Mutating a nanobody against elongation factor 1-beta

The target is elongation factor 1-beta from a Thermoplasmatota archaeon.

Target sequence: MSEVMMVYKVMPDGTESDLDHIKREIKKTVEKHGTFKGSSEEKVAFGLKAIVAKLVVPDEGGIVDKIEEELKGIEEVQSVSAEDVTLID

Starting nanobody, numbered sequentially along its chain: QVQLVESGGGLVQPRGSLRLSCAASGFTSSILMMSWYRQAPGKEREMVSTILMKRDGTNYSDSVKGRFTISRDNAKNTVYLHMNSLKPEDTAVYYCNALTSSGSPWGQGTQVTVSS

Structure prediction before any mutation:
């Protein structure tokens, strides 16, 4: 079974958002479908930070769409964007 | 956003060939990966082939390896599925999917029917 490594950027609603909580919710969400590889914070602008998350999932069955929808549903998340993808053999 | 339009489906005899196209429009610079899926009546949608758009990389399901080839034309923002040695079990609706920075849109699908 082929897998993909993905990098997602998760933008919180505002500068007051609880980033540690969002990171925990990202991990829980990813682990329902694949492997959470880690997350970090990235400064965007004006005191706003994004969360950059790395994950590995099977390249099958619309799992990527499902994870993306679930990530968008996390409280205090404004947007979710895929930043990179690679195939893992 | 990104819109996808599949074309090239049709009726073909066993051991025949067919080329599917998936043309992307809109914010196509955001596309990281494009894939072909298929769904036969009474079956779950399954991955057929995947191609990375920003670097080299292709993947195929075991059922199509050696018979199908995925390729891309970045100038046209189009991905192709060259299907050779077609079998009745390849009969399905074929869907194009794109992973983008803002979502993973699907095309409407194109029917491929392999029969005598």
């Amino acid at each position: 079974m082929s897998e993909v490594m993905m990098v997602y950027k998760v933008m919180p609603d505002g500068t007051e958002s609880d980033l540690d909580h969002i990171k925990r919710e990202i991990k829980k969400t990813v682990e329902k479908h694949g492997t959470f590889k880690g997350s970090s914070e990235e400064k965007v602008a004006f005191g706003l930070k994004a969360i950059v998350a790395k994950l590995v999932v099977p390249d099958e069955g619309g799992i990527v769409d499902k994870i993306e929808e679930e990530l968008k549903g996390i409280e205090e998340v404004q947007s979710v964007s895929a930043e990179d993808v690679t195939l893992i053999d | 956003q990104v819109q996808l339009v599949e074309s090239g489906g049709g009726l073909v005899q066993p051991r025949g060939s067919l080329r599917l196209s998936c043309a992307a429009s809109g914010f196509t610079s955001s596309i990281l990966m494009m894939s072909w899926y298929r769904q036969a009546p009474g079956k779950e949608r399954e991955m057929v082939s995947t191609i990375l758009m920003k670097r080299d990389g292709t993947n195929y399901s075991d059922s199509v390896k050696g018979r199908f080839t995925i390729s891309r034309d970045n100038a046209k923002n189009t991905v192709y599925l060259h299907m050779n040695s077609l079998k009745p079990e390849d009969t399905a609706v074929y869907y194009c999917n794109a992973l983008t920075s803002s979502g993973s849109p699907w095309g409407q699908g194109t029917q491929v029917t392999v029969s005598s």

All structures and effects on binding here are computer predictions, not measurements.

We begin with three binder mutations: R to W at position 55, G to V at 57 and S to T at 101. In CDR2, R55 forms a salt bridge with target D84 and G57 grazes target L87; in CDR3, S101 skims target strand residues V80 to A82. The mutant scores far below the starting sequence. It has no reliable pose, and we cannot single out a cause.

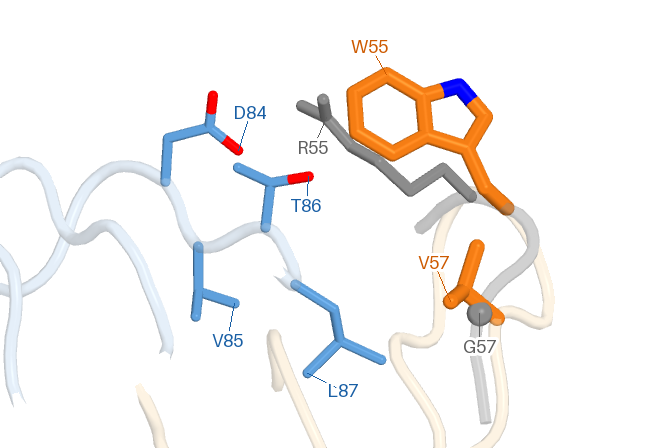
R to W at 55 and G to V at 57, overlaid on the parent pose near target D84 to L87, with old side chains gray, new ones orange and target residues blue. The close-ups each come from a single predicted structure, whose polar contacts are dashed; only those that persist from model to model count as bonds in the text.

Next comes L to F at position 32 in CDR1, where leucine rests against target A82, E83 and D84. Computed binding drops sharply. No dependable pose emerges, perhaps because the rigid aromatic ring fits poorly against this strand.

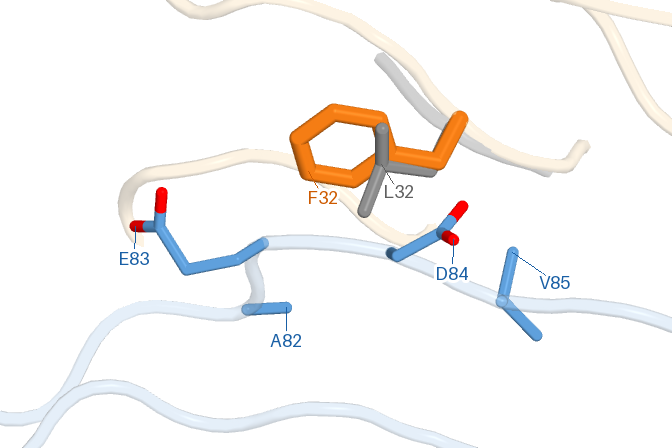
L to F at 32, overlaid on the parent pose beside target A82 to V85.

Now take S to R at position 101 alone, replacing the serine that skims the target strand. The modelled interaction gets stronger, and this mutant becomes the parent sequence. R101 forms a salt bridge with target E83, and its backbone hydrogen-bonds to target S81 and the A82 backbone. A long, positive side chain probably suits this acidic stretch and helps the two backbones meet.

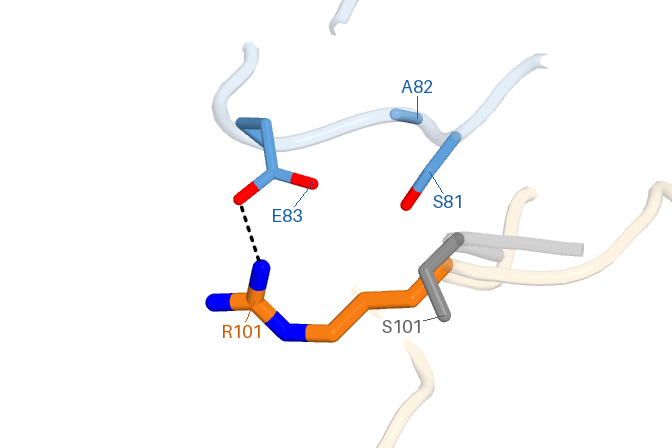
S to R at 101, with target S81, A82 and E83.

In CDR2, L to I at position 52 changes a residue lying against target V85 and L87. The mutant scores far below the parent sequence and cannot be placed with confidence. Both side chains are hydrophobic, so isoleucine's branch close to the backbone may be the difficulty.

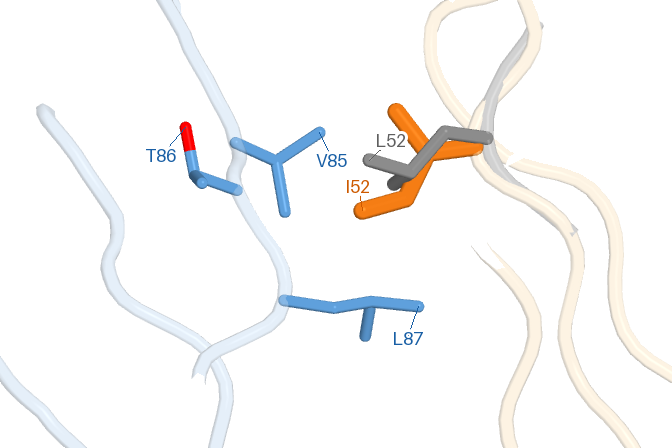
L to I at 52, overlaid on the parent pose near target V85, T86 and L87.

T to R at position 50 is paired with S to L at 102. Binder T50 hydrogen-bonds to D59 in a target loop, while S102 brushes E68 on a target helix. Computed binding goes up, and both mutations are carried forward. R50 lies against target D59 and V64 and forms a salt bridge with D59, whereas L102 has no lasting contact. Arginine looks the likelier contributor, though this pair cannot establish that.

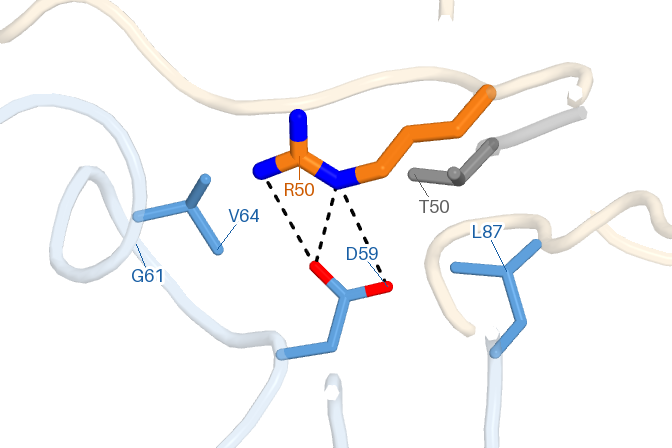
T to R at 50, with target D59, G61, V64 and L87.

Consider L to I at position 99 in CDR3, where leucine contacts target M6, A82 and V85. This mutant scores above the parent sequence and replaces it. I99 keeps M6 and V85, binder M33 and R50 gain contact with target V4, and binder Y37 meets target G61. R50 loses its salt bridge, so the benefit plausibly comes from better seating on the nonpolar surface.

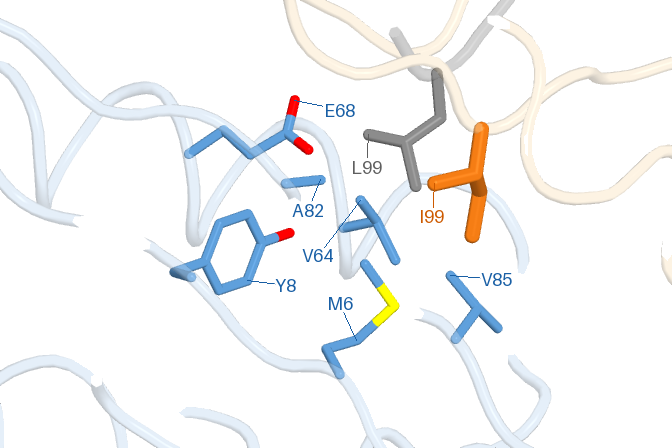
L to I at 99, with target M6, Y8, V64, E68, A82 and V85.

We then combine N to L at position 59 with L to M at 102. Binder N59 rests on target L87, and L102 grazes target K72. The modelled interaction gets much weaker. Binder L59 now meets target D89, while M102 finds no stable partner. R50 regains its salt bridge, but R101 loses its backbone bond to target A82. That loss may matter, although either mutation could be responsible.

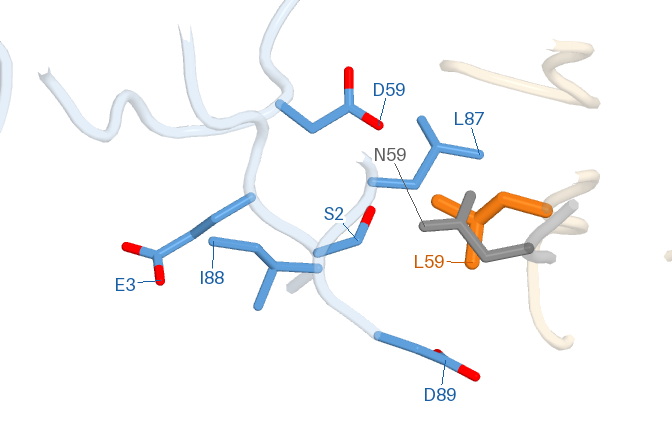
N to L at binder position 59, with target S2, E3, D59, L87, I88 and D89.

R to D at position 55 reverses a charge. Here arginine makes a salt bridge with target D84 and hydrogen bonds to target T86 and the V85 backbone. Computed binding is essentially unchanged, and the parent sequence stays. D55 makes no sustained contact, but binder K54 takes over the bonds to D84 and V85, which may compensate.

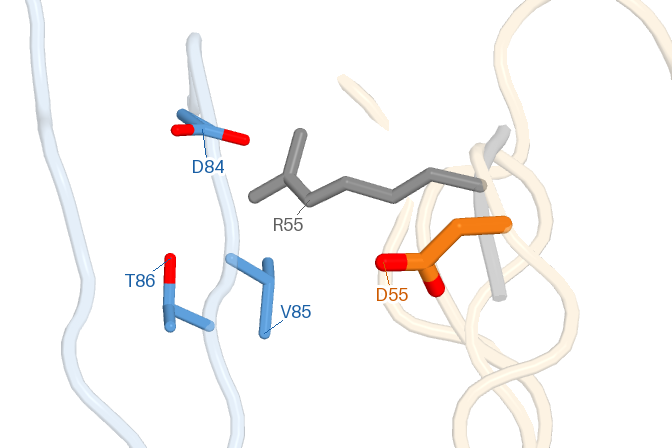
R to D at 55, with target D84, V85 and T86.

Two reversions come together: R to T at position 50 and R to S at 101. R50 lies on target V4 and L87, while R101 bonds to target E83 and the A82 backbone. The mutant scores far below the parent sequence. T50 hydrogen-bonds to target D59, S101 only skims the strand, and binder I99 and W106 lose target M6 and G61, respectively. The interface seems to loosen, but the two effects are not separable here.

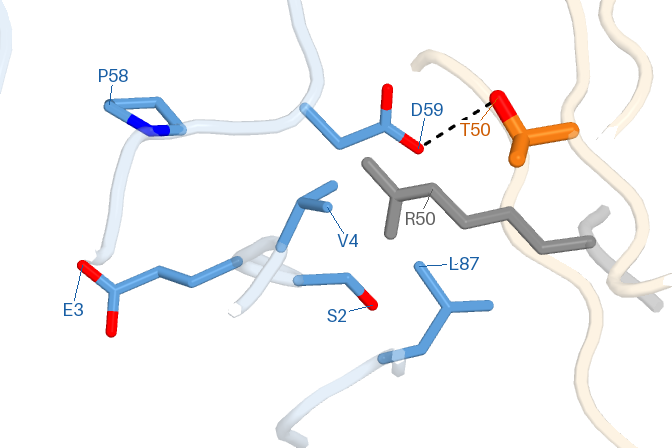
R to T at 50, with target S2, E3, V4, P58, D59 and L87.

Another mutant combines L to N at position 32, R to T at 50 and R to V at 101. L32 covers target A82, D84 and V85, and the arginines have the contacts just described. Computed binding falls steeply. With three interface residues changed and no trustworthy pose, the cause remains open.

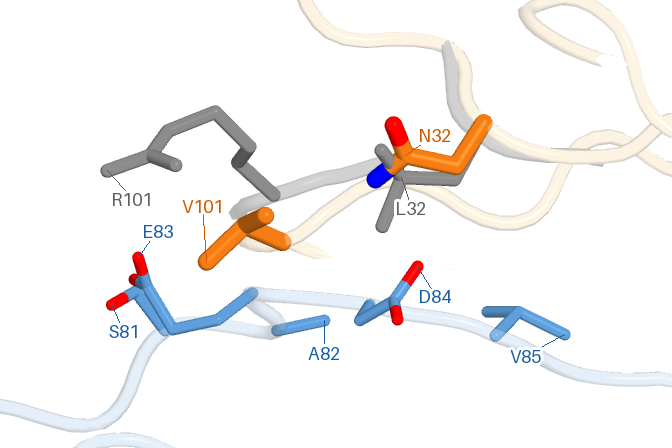
L to N at 32 and R to V at 101, overlaid on the parent pose beside target S81 to V85.

R to T at position 50 by itself replaces only the arginine lying on target V4 and L87. The modelled interaction becomes much weaker. T50 recovers its hydrogen bond to target D59, but binder I99 and W106 again lose target M6 and G61. Arginine's long carbon chain probably supplies packing that threonine cannot. This mutation alone could account for the previous two declines.

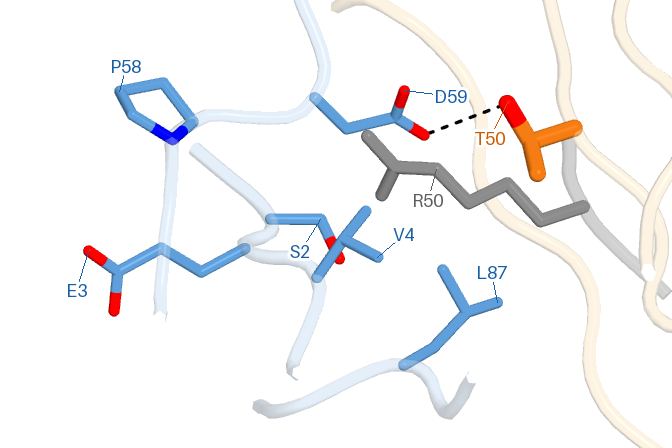
R to T at 50 alone, with target S2, E3, V4, P58, D59 and L87.

With L to I at position 32, we alter the side chain covering target A82, D84 and V85. The mutant scores far below the parent sequence. I32 keeps A82 and V85 but loses D84. Since phenylalanine also fares poorly, this site appears to need leucine's shape as well as its hydrophobicity.

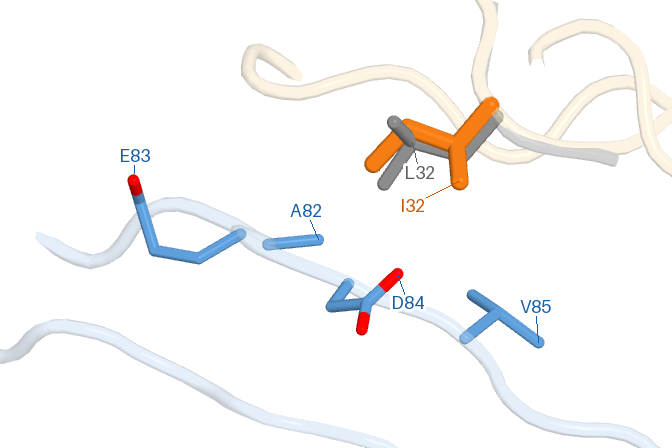
L to I at 32, with target A82 to V85.

R to N at position 55 puts a neutral residue in place of the arginine bonded to target D84, V85 and T86. The mutant scores about level with the parent sequence and is not kept. N55 has no persistent contact, and binder K54 again pairs with target D84. Despite its many bonds, R55 seems dispensable.

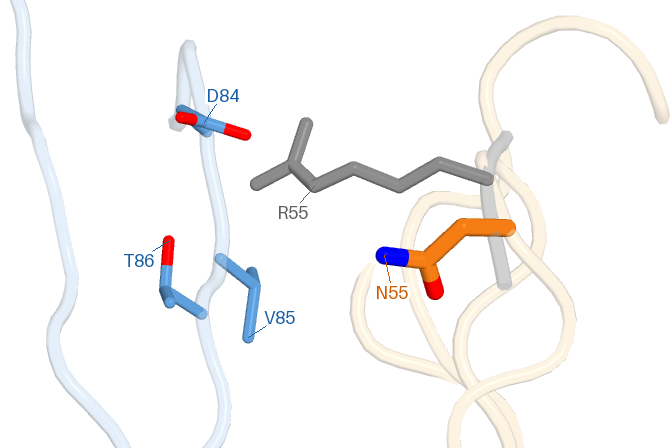
R to N at 55, with target D84, V85 and T86.

T to W at position 100 enlarges a CDR3 residue that just reaches target A82. Computed binding hardly moves, so threonine stays. Binder R101 gains contact with target S81, and S104 with target D65, but W100 itself still only grazes A82. Its ring probably has little to rest on.

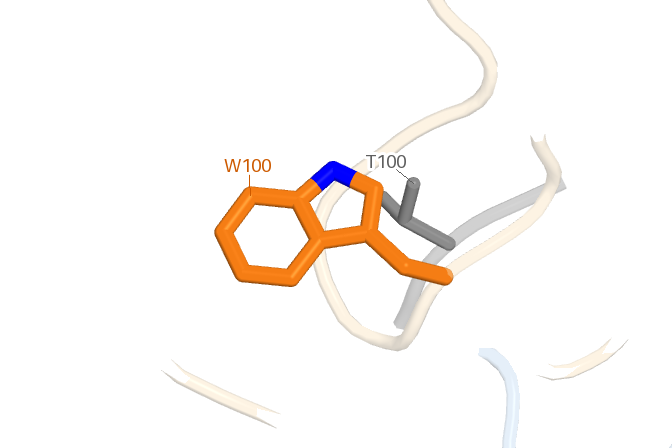
T to W at 100, with no target residue near enough to draw.

Three CDR2 mutations follow: K to G at position 54, R to D at 55 and G to S at 57. K54 has no regular partner, R55 bonds to target D84 through T86, and G57 brushes target L87. The modelled interaction gets stronger, and all three enter the parent sequence. G54 and D55 make no lasting contacts, and S57 only brushes L87. Elsewhere, binder Y37 meets target G62, R45 bonds to the target G61 backbone and R50 regains its salt bridge, while W106 loses G61. The effect may be indirect, and no single mutation can take the credit.

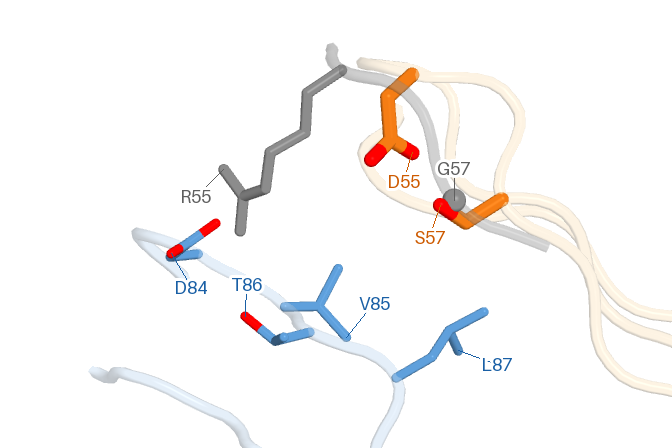
R to D at 55 and G to S at 57, with target D84 to L87.

I to L at position 99 restores the original residue where isoleucine contacts target M6, V64 and V85. Computed binding goes down sharply. L99 trades V64 for A82, while binder L32 loses target V85 and S104 loses its packing on target D65. Isoleucine is preferred in two backgrounds, suggesting that its shape seats the surrounding interface better.

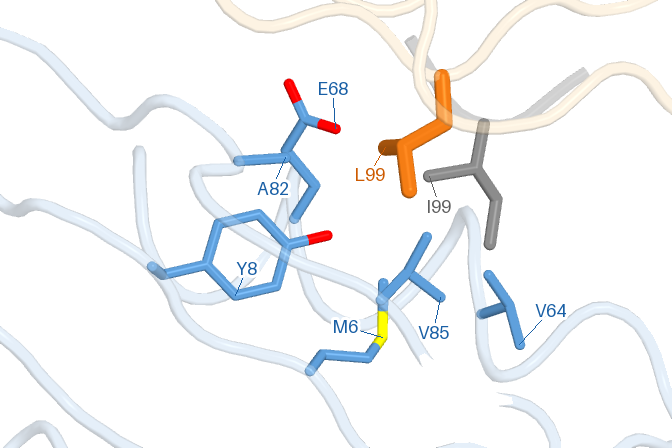
I to L at 99, with target M6, Y8, V64, E68, A82 and V85.

N to D at position 59 is combined with S to V at 104. Binder N59 lightly touches target S2, L87 and D89, while S104 rests on target D65 and hydrogen-bonds to E68. The mutant scores far below the parent sequence. The pose changes: V104 lands on target D59 and L87, and the binder's new aspartate has no stable contact. Either losing the serine hydroxyl or adding negative charge near an acidic surface could explain this.

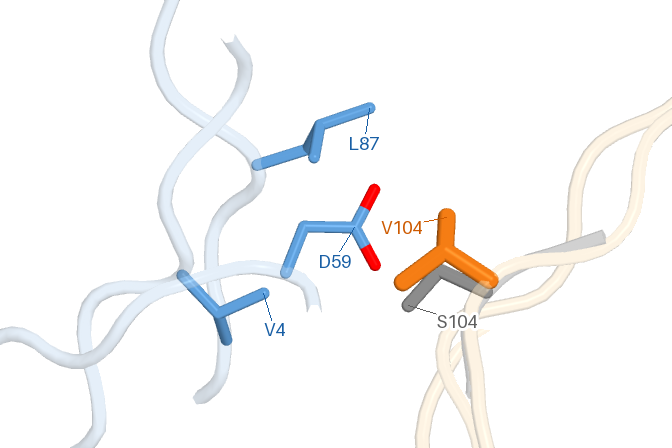
S to V at 104, with the old binder overlaid on the new pose near target V4, D59 and L87.

The best design, which scores far above the start, carries R50, G54, D55, S57, I99, R101 and L102.

Final sequence: QVQLVESGGGLVQPRGSLRLSCAASGFTSSILMMSWYRQAPGKEREMVSRILMGDDSTNYSDSVKGRFTISRDNAKNTVYLHMNSLKPEDTAVYYCNAITRLGSPWGQGTQVTVSS

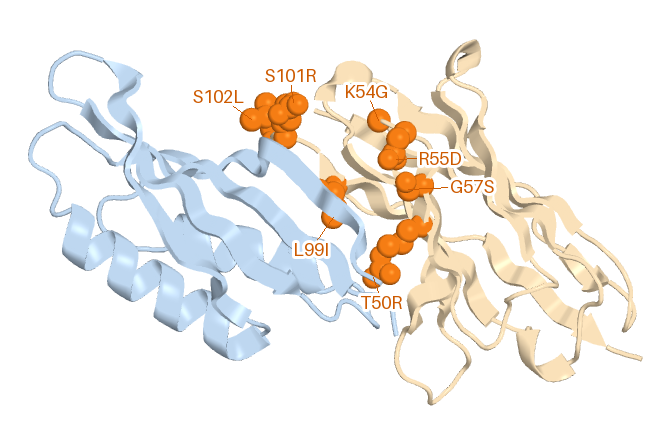
The final complex, with target pale blue, binder pale orange and side chains that differ from the start as orange spheres.

The predictions favor a binder that covers the target's nonpolar V4, M6, V64, V85 and L87 with precisely shaped side chains: leucine at 32 and 52, isoleucine at 99 and the long stem of arginine at 50, alongside M33. Even exchanging leucine and isoleucine is costly in the model, as is phenylalanine at 32 or threonine at 50.

Around this patch, the predictions favor polar partners. Binder R50 pairs with target D59, and framework residues Y37, R45, M47 and W106 hold the target's D59 to G62 loop. Arginine is preferred to serine at 101, where the final design retains the backbone bond to target A82. Binder S104, which hydrogen-bonds to target E68, and binder N59 are best left alone, though the evidence comes only from double mutants. Extra bulk at 100 brings no predicted gain, and the salt bridge from 55 to target D84 can be given up.